# Side-chain swaps in a minibinder against SufU

The target was the zinc-dependent sulfurtransferase SufU from Pseudomonadota: MPKPEEPLVQLYRETVLEHSRRPHNFRRLEAPQHQATGNNPLCGDQVTLYLQESDGVVTDAAFEARGCAISVASSSMLTDIVRGRPTAEVQRLAREVAESFASADGILPGDLAALAGVRHYPARVRCATLPWRTLRAALDDAREPVSTE

The starting design was a minibinder of 73 residues: MSKKRRLYVNKFASLYKDVARFNKKYPSKRAILLLDLIAKIYNYVYNGELTDGASKQIYEDAVEEFKKIKAAQ

The two are predicted to dock like this:
């Protein structure tokens, strides 16, 4: 992807700044059915995701975070996107979103399209994908059977 | 105002002045867009609407953008 003439304005566009300033579902859940914490050691970002599920649907999604504007905005958008969706669809999204940020032509759902500007900033791609990698970890743990073998 | 918030208020104000001085000598659309962004972020930092970590990240990215503007001169 060629670098635009105004890449920083595209990275910190108003939608991104609003989700960073006033993140949606920025709260702890006391007894979540799914939880994971993800870290980006390069910039020190940390995201903890909390999910509730009923009848194969993600019914609640919340997060706490320490880190950059990009990881907070991406987490906030994530909680909006996954609430009310079938869990299987959310699992697919978690894998596809990380790949979509890595590709110039990748599709970014909903408000996440506002983060397309990270593609011009390789270090910020990791900030944007961190919560989606964390989501995959949260769902994978809950869906794997416990085995002594 | 916390010490860290005051630090970034001052950092963004100083960066604004530097970019504006450079843009007066070497005008560019890219510098004008950076000035607009810095002014917006300054207001958010001043009003306590960004965390210290977010302020730091945006400041570092703005400094890097200014370096690119200067190199393109």
């Amino acid at each position: 992807m060629p670098k635009p003439e105004e890449p920083l304005v595209q990275l910190y566009r108003e939608t991104v700044l609003e989700h960073s300033r006033r993140p949606h579902n920025f709260r702890r859940l006391e007894a979540p059915q799914h939880q994971a914490t993800g870290n980006n050691p390069l910039c020190g970002d940390q995201v903890t995701l909390y999910l509730q599920e009923s009848d194969g649907v993600v019914t609640d999604a919340a997060f706490e975070a320490r880190g950059c504007a990009i990881s907070v905005a991406s987490s906030s958008m994530l909680t909006d996107i996954v609430r009310g969706r079938p869990t299987a669809e959310v699992q697919r999204l978690a894998r596809e979103v990380a790949e979509s940020f890595a590709s110039a032509d990748g599709i970014l759902p909903g408000d996440l399209a506002a983060l397309a500007g990270v593609r011009h900033y390789p270090a910020r791609v990791r900030c944007a994908t961190l919560p989606w990698r964390t989501l995959r970890a949260a769902l994978d743990d809950a869906r794997e059977p416990v085995s002594t073998e | 105002m916390s010490k860290k918030r005051r630090l970034y208020v001052n950092k963004f104000a100083s960066l604004y002045k530097d970019v504006a001085r450079f843009n007066k000598k070497y005008p560019s659309k890219r510098a004008i867009l950076l000035l607009d962004l810095i002014a917006k972020i300054y207001n958010y930092v001043y009003n306590g609407e960004l965390t210290d970590g977010a302020s730091k990240q945006i400041y570092e990215d703005a400094v890097e953008e200014f370096k690119k503007i200067k190199a393109a001169q």

The site on the target combined a hydrophobic patch, formed by Leu8, Tyr12 and Leu17, with the charged side chains of Glu6, Glu14, Arg21 and Arg124, and it extended to Cys68 and Ala69. The binder covered it with helix 2, helix 3 and the loop between them. Every structure and every effect on binding described here was computed, not measured.

Each variant carried one or more swaps in the binder and was compared with the design from which it was made, the running best.

## Helix 3 and the adjoining loop

Judged against the starting design, Glu65His conferred improved predicted binding. The binder's glutamate, on helix 3, had rested against target Leu8. Histidine kept that contact and formed hydrogen bonds to target Glu6 and Tyr121, while binder Arg30 also came to lie against Glu6. Replacing a negative charge with a hydrogen-bond donor probably suited this acidic neighbor. The variant became the running best.

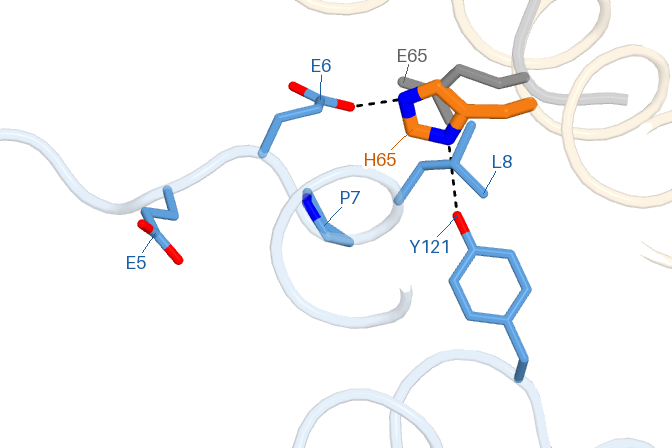
Glu65His beside target Glu6, Leu8 and Tyr121, with the old side chain in gray, the new one in orange and target residues in blue. Throughout, dashed lines are the polar contacts of just the one model drawn; the text counts only contacts that most of the models share.

The outcome of His65Tyr was a predicted loss of binding. Tyrosine still lay against target Leu8, but the hydrogen bonds to target Glu6 and Tyr121 disappeared. Its hydroxyl sits farther from the backbone than the ring nitrogens of histidine and may have been poorly placed for those partners. His65 stayed in the binder.

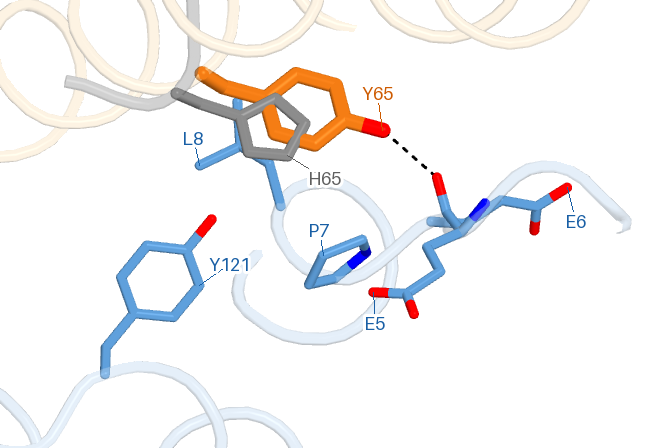
His65Tyr near target Glu6, Leu8 and Tyr121.

Gln57Ser, applied to this binder, yielded tighter modelled binding and was carried forward. Glutamine had leaned on target Cys68 and Arg124. Serine remained against Cys68 and hydrogen-bonded to the backbone of target Ala69, while its own backbone bonded to Arg124. A further hydrogen bond joined the backbones of binder Ala54 and target Gly67, suggesting that the shorter side chain let helix 3 settle closer.

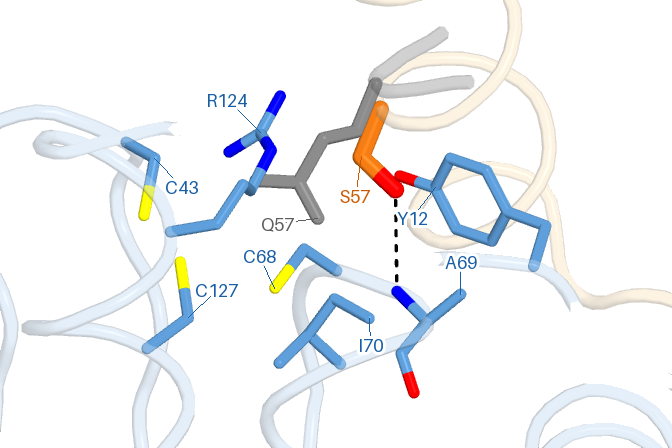
Gln57Ser among target Cys68, Ala69 and Arg124.

Owing to Gly53Arg and Ala54Met together, the complex was predicted to strengthen. Glycine had only grazed target Gly67 and Cys68. Arginine formed a salt bridge with target Asp45, bonded to the backbone of target Cys43, and lay along target Gly67 and Arg66, despite the latter's like charge. Methionine extended alanine's contact with target Ala69 to Ser20, Cys68 and Val72.

In exchange, the backbone bond to target Gly67 was lost, as were the contacts of binder Ser57 with target Cys68 and Ala69. The broader coverage presumably outweighed these losses, although the variant did not separate the swaps. Both entered the running best.

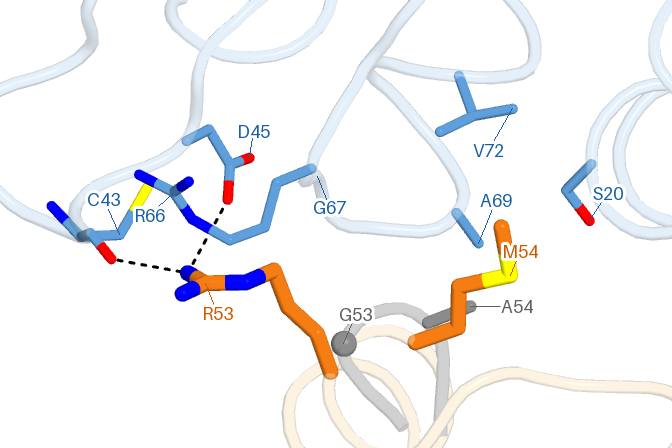
Gly53Arg and Ala54Met with target Ser20, Cys43, Asp45, Arg66, Ala69 and Val72.

What Leu50Asn and Arg53Lys produced was far weaker predicted binding, and neither was kept. Leucine, in the binder's loop, had rested on target Arg21, and arginine had paired with target Asp45. The variant could not be placed reliably on the target, so its contacts were unknown. Lysine preserved the charge, making the loop swap the larger chemical change, but either could have been responsible.

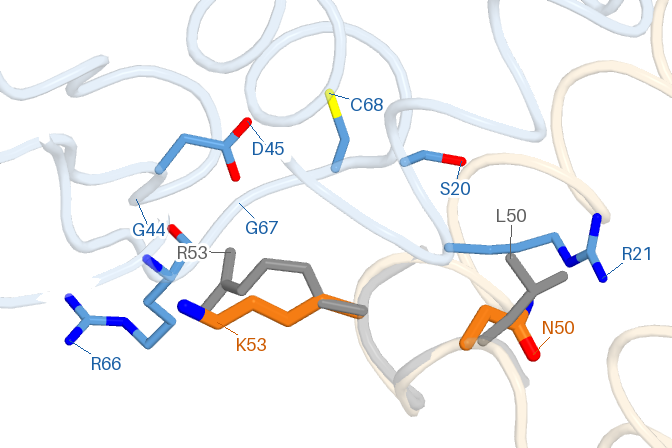
Leu50Asn and Arg53Lys laid onto the earlier design's pose, near target Arg21, Asp45 and Arg66.

## Across the two helices and their loop

The Arg30His variant brought no clear gain or loss in computed binding. On helix 2, arginine had made a salt bridge with target Glu6, and histidine met the same residue with a hydrogen bond. A polar partner apparently served this carboxylate about as well as a charged one. The running best retained Arg30.

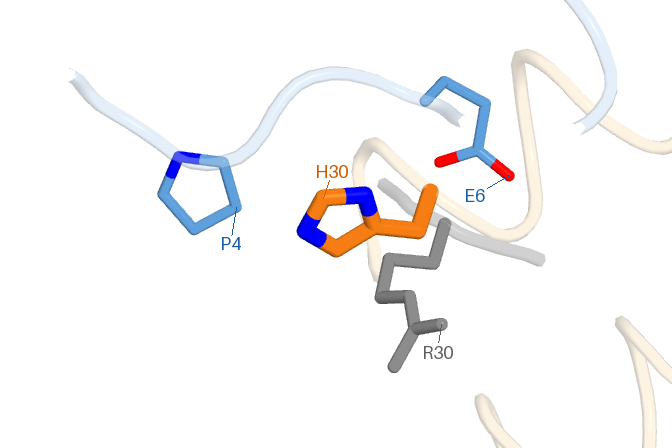
Arg30His beside target Pro4 and Glu6.

Judged against the running best, Tyr44Phe with Ser57Glu conferred diminished predicted binding. Phenylalanine still covered target Leu17 and Arg21 but, lacking a hydroxyl, gave up the hydrogen bonds to target Glu14 and Arg21. Glutamate touched target Cys68 and replaced serine's backbone bond to target Arg124 with a salt bridge. Meanwhile, binder Arg53 no longer rested on target Arg66, nor binder Ile58 on target Ala69. Either the missing hydroxyl or renewed bulk at position 57 might have been the cause, and both swaps were discarded.

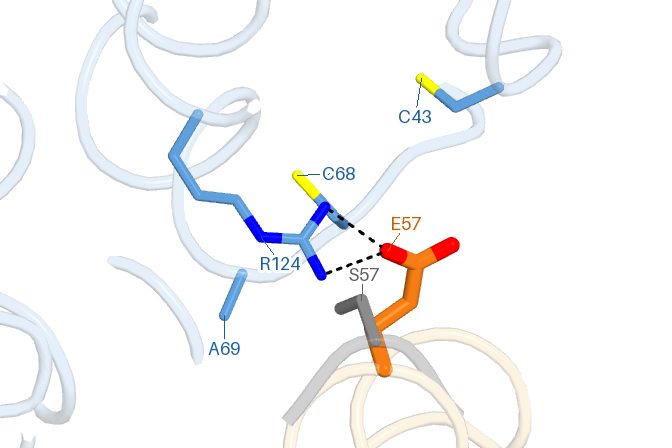
Ser57Glu with target Cys43, Cys68, Ala69 and Arg124.

The outcome of Leu50Gln was a large predicted loss of binding. Leucine had lain against target Arg21, whereas the glutamine variant found no dependable bound arrangement and was set aside. A polar swap at this loop position was thus sufficient for a large loss, which cast suspicion on the earlier Leu50Asn.

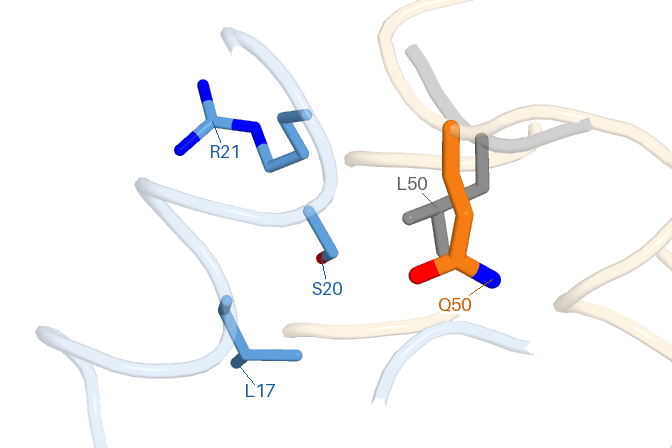
Leu50Gln superimposed on the earlier design's pose, with target Leu17, Ser20 and Arg21.

Leu37Glu and Glu60Ala, applied together, yielded a binder expected to hold the target more loosely. Leucine on helix 2 had contacted target Leu8 and Tyr12, and glutamate kept only Tyr12. Alanine gave up a glancing contact with target Arg124, and binder His65 lost its hold on target Glu6. A carboxylate on the hydrophobic patch seemed the likelier cause, though the effects were not separated. Neither swap was retained.

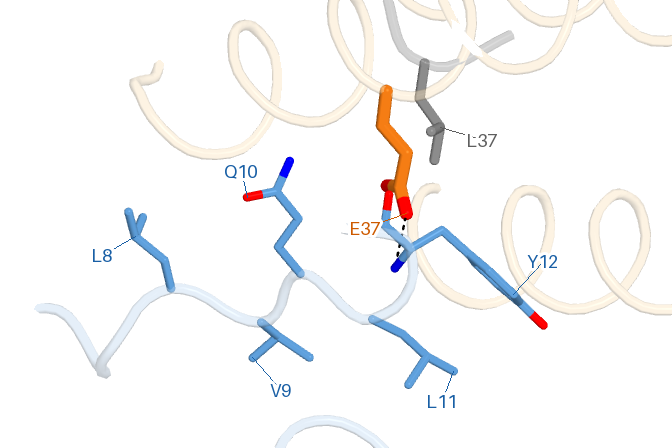
Leu37Glu facing target Leu8, Val9 and Tyr12.

Owing to Arg53Gln and Met54Arg, the modelled complex weakened greatly, and the pair was rejected. The swaps removed the charge that had paired with target Asp45 and introduced one where methionine had nestled against target Cys68, Ala69 and Val72. That largely nonpolar surface would probably accommodate arginine poorly, but with no trustworthy placement of the variant, the explanation remained tentative.

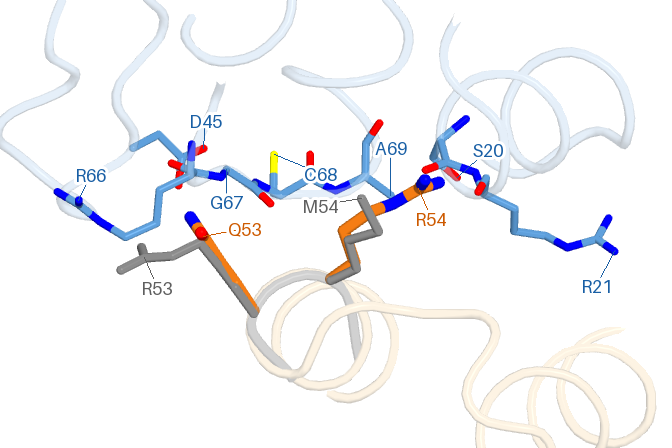
Arg53Gln and Met54Arg laid onto the earlier design's pose, near target Ser20, Asp45, Arg66 and Ala69.

What Arg53Asn produced was essentially unaltered predicted binding, so the binder kept Arg53. Asparagine touched only target Gly67, giving up Cys43, Asp45 and Arg66, and binder Glu49 no longer lay closely against target Arg21. Arginine's salt bridge may have been offset by repulsion from target Arg66. The result also hinted that Met54 mattered more in the earlier paired swaps, although position 54 was never changed alone.

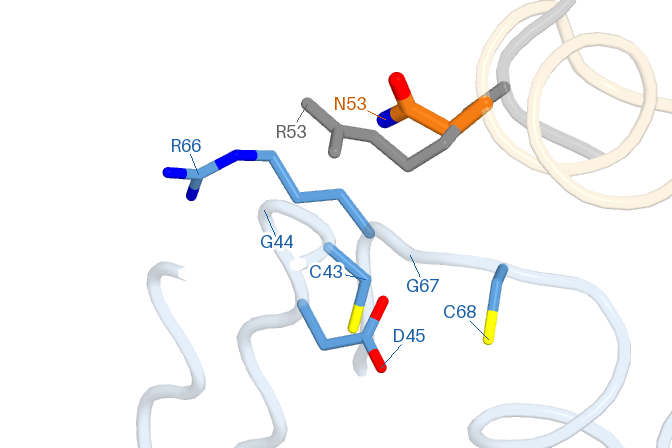
Arg53Asn with target Cys43, Asp45, Arg66 and Gly67.

## The loop and helix 2

The variant combining Tyr44Glu and Leu50Lys was predicted to bind far worse and was dropped. Both original side chains had rested on target Arg21, and tyrosine had also engaged target Glu14 and Leu17. No reliable complex emerged with the charged replacements. Lysine might have been repelled by target Arg21, or glutamate by target Glu14, but the removal of leucine could have been enough.

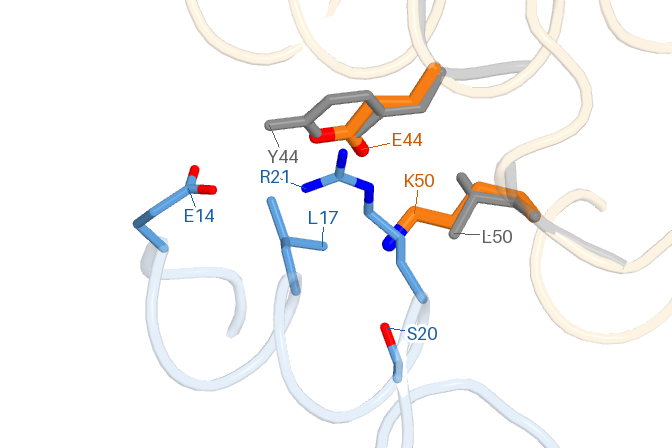
Tyr44Glu and Leu50Lys overlaid on the earlier design's pose, with target Glu14, Leu17 and Arg21.

Judged against the running best, Leu50Ser conferred sharply diminished predicted binding and was not adopted. Small, polar serine offered little to replace the hydrocarbon that had met target Arg21, and the binder's position on the target again became uncertain.

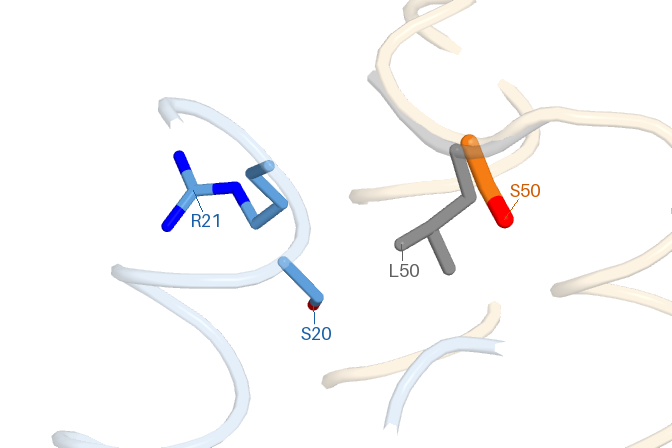
Leu50Ser laid onto the earlier design's pose, beside target Ser20 and Arg21.

The outcome of Leu50Trp was a large loss of computed binding, with no credible bound structure to inspect. Hydrophobic character alone was evidently insufficient beside target Arg21. Since a bulky aromatic ring fared as poorly as the polar side chains, the position probably depended on leucine's size and shape as well. Leucine was retained.

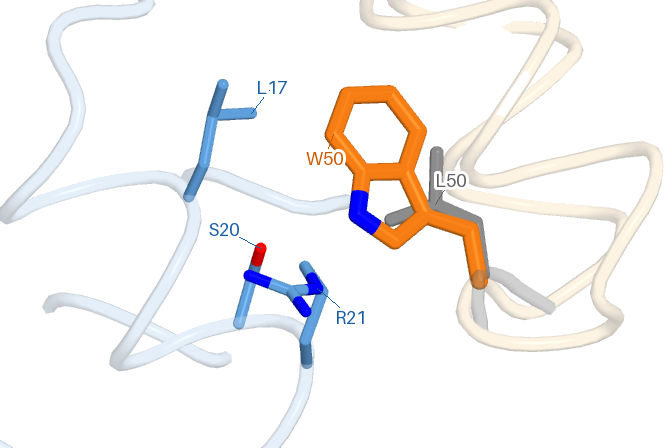
Leu50Trp superimposed on the earlier design's pose, near target Leu17, Ser20 and Arg21.

Tyr44Asp yielded a binder predicted to be about equivalent to the running best, which kept its tyrosine. Aspartate abandoned target Glu14 and Leu17 but formed a salt bridge with target Arg21, perhaps in compensation, while binder Glu49 moved its own bridge from target Arg21 to Arg22. Binder Leu50 also lost contact with target Arg21, at no evident cost. That contact therefore did not explain the sensitivity of position 50, where leucine may instead have supported the shape of the binder's loop.

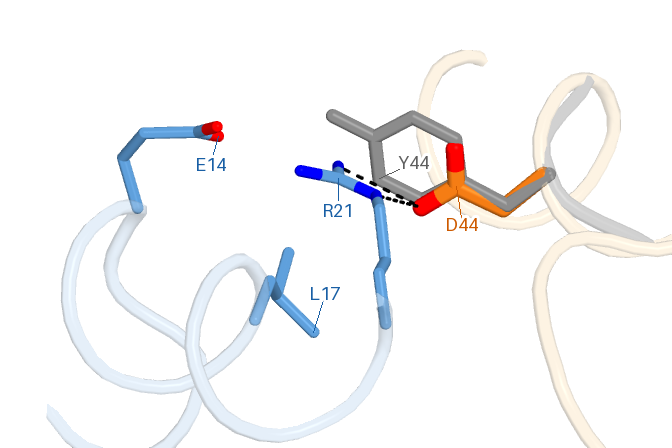
Tyr44Asp among target Glu14, Leu17 and Arg21.

Owing to Leu37Ala, the complex was predicted to weaken severely, and the swap was rejected. Where leucine had pressed against target Leu8 and Tyr12, alanine merely brushed Leu8 and Val9. Binder Ile41 also parted from target Leu17, and a new contact between binder Asp61 and target Tyr121 did not make up the difference. Together with the Leu37Glu variant, this suggested a need for both bulk and nonpolar character.

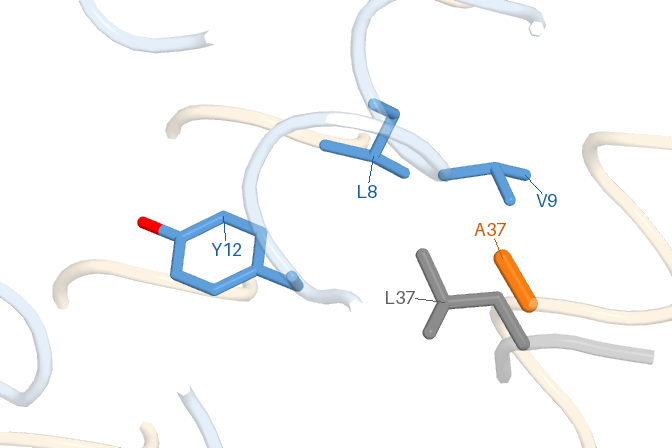
Leu37Ala facing target Leu8, Val9 and Tyr12.

## The whole interface

The best design overall carried Gly53Arg, Ala54Met, Gln57Ser and Glu65His. It was predicted to bind far better than the starting design, and its interface was modelled with confidence.

Its sequence was: MSKKRRLYVNKFASLYKDVARFNKKYPSKRAILLLDLIAKIYNYVYNGELTDRMSKSIYEDAVEHFKKIKAAQ

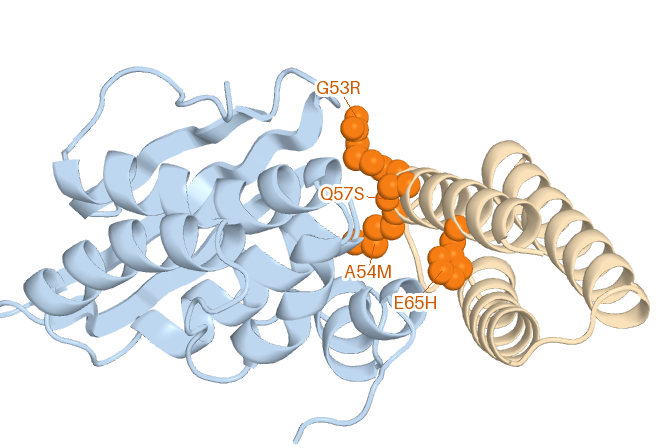
The final complex, with the target in pale blue, the binder in pale orange and side chains that differ from the start as orange spheres.

The predictions favored a nonpolar center, with binder Leu37 on target Leu8 and Tyr12, leucine at loop position 50, and probably binder Met54 against target Ala69 and Val72. Binder Ile41 and Ile58 added nonpolar contacts, and binder Lys40 and Asp61 formed salt bridges with target Glu14 and Arg124, respectively, although these four were never varied.

Around that center, the predictions favored a small serine at binder position 57 and a histidine at 65 able to reach target Glu6 and Tyr121. There was more latitude at binder positions 30, 44 and 53, which tolerated histidine, aspartate and asparagine, respectively. The swaps to avoid, on this computed evidence, were shrinking Leu37, replacing Leu50 with a polar or much larger residue, and placing tyrosine at 65. Charges at binder positions 37, 54 and 57 also appeared unfavorable, though each was seen only alongside another swap.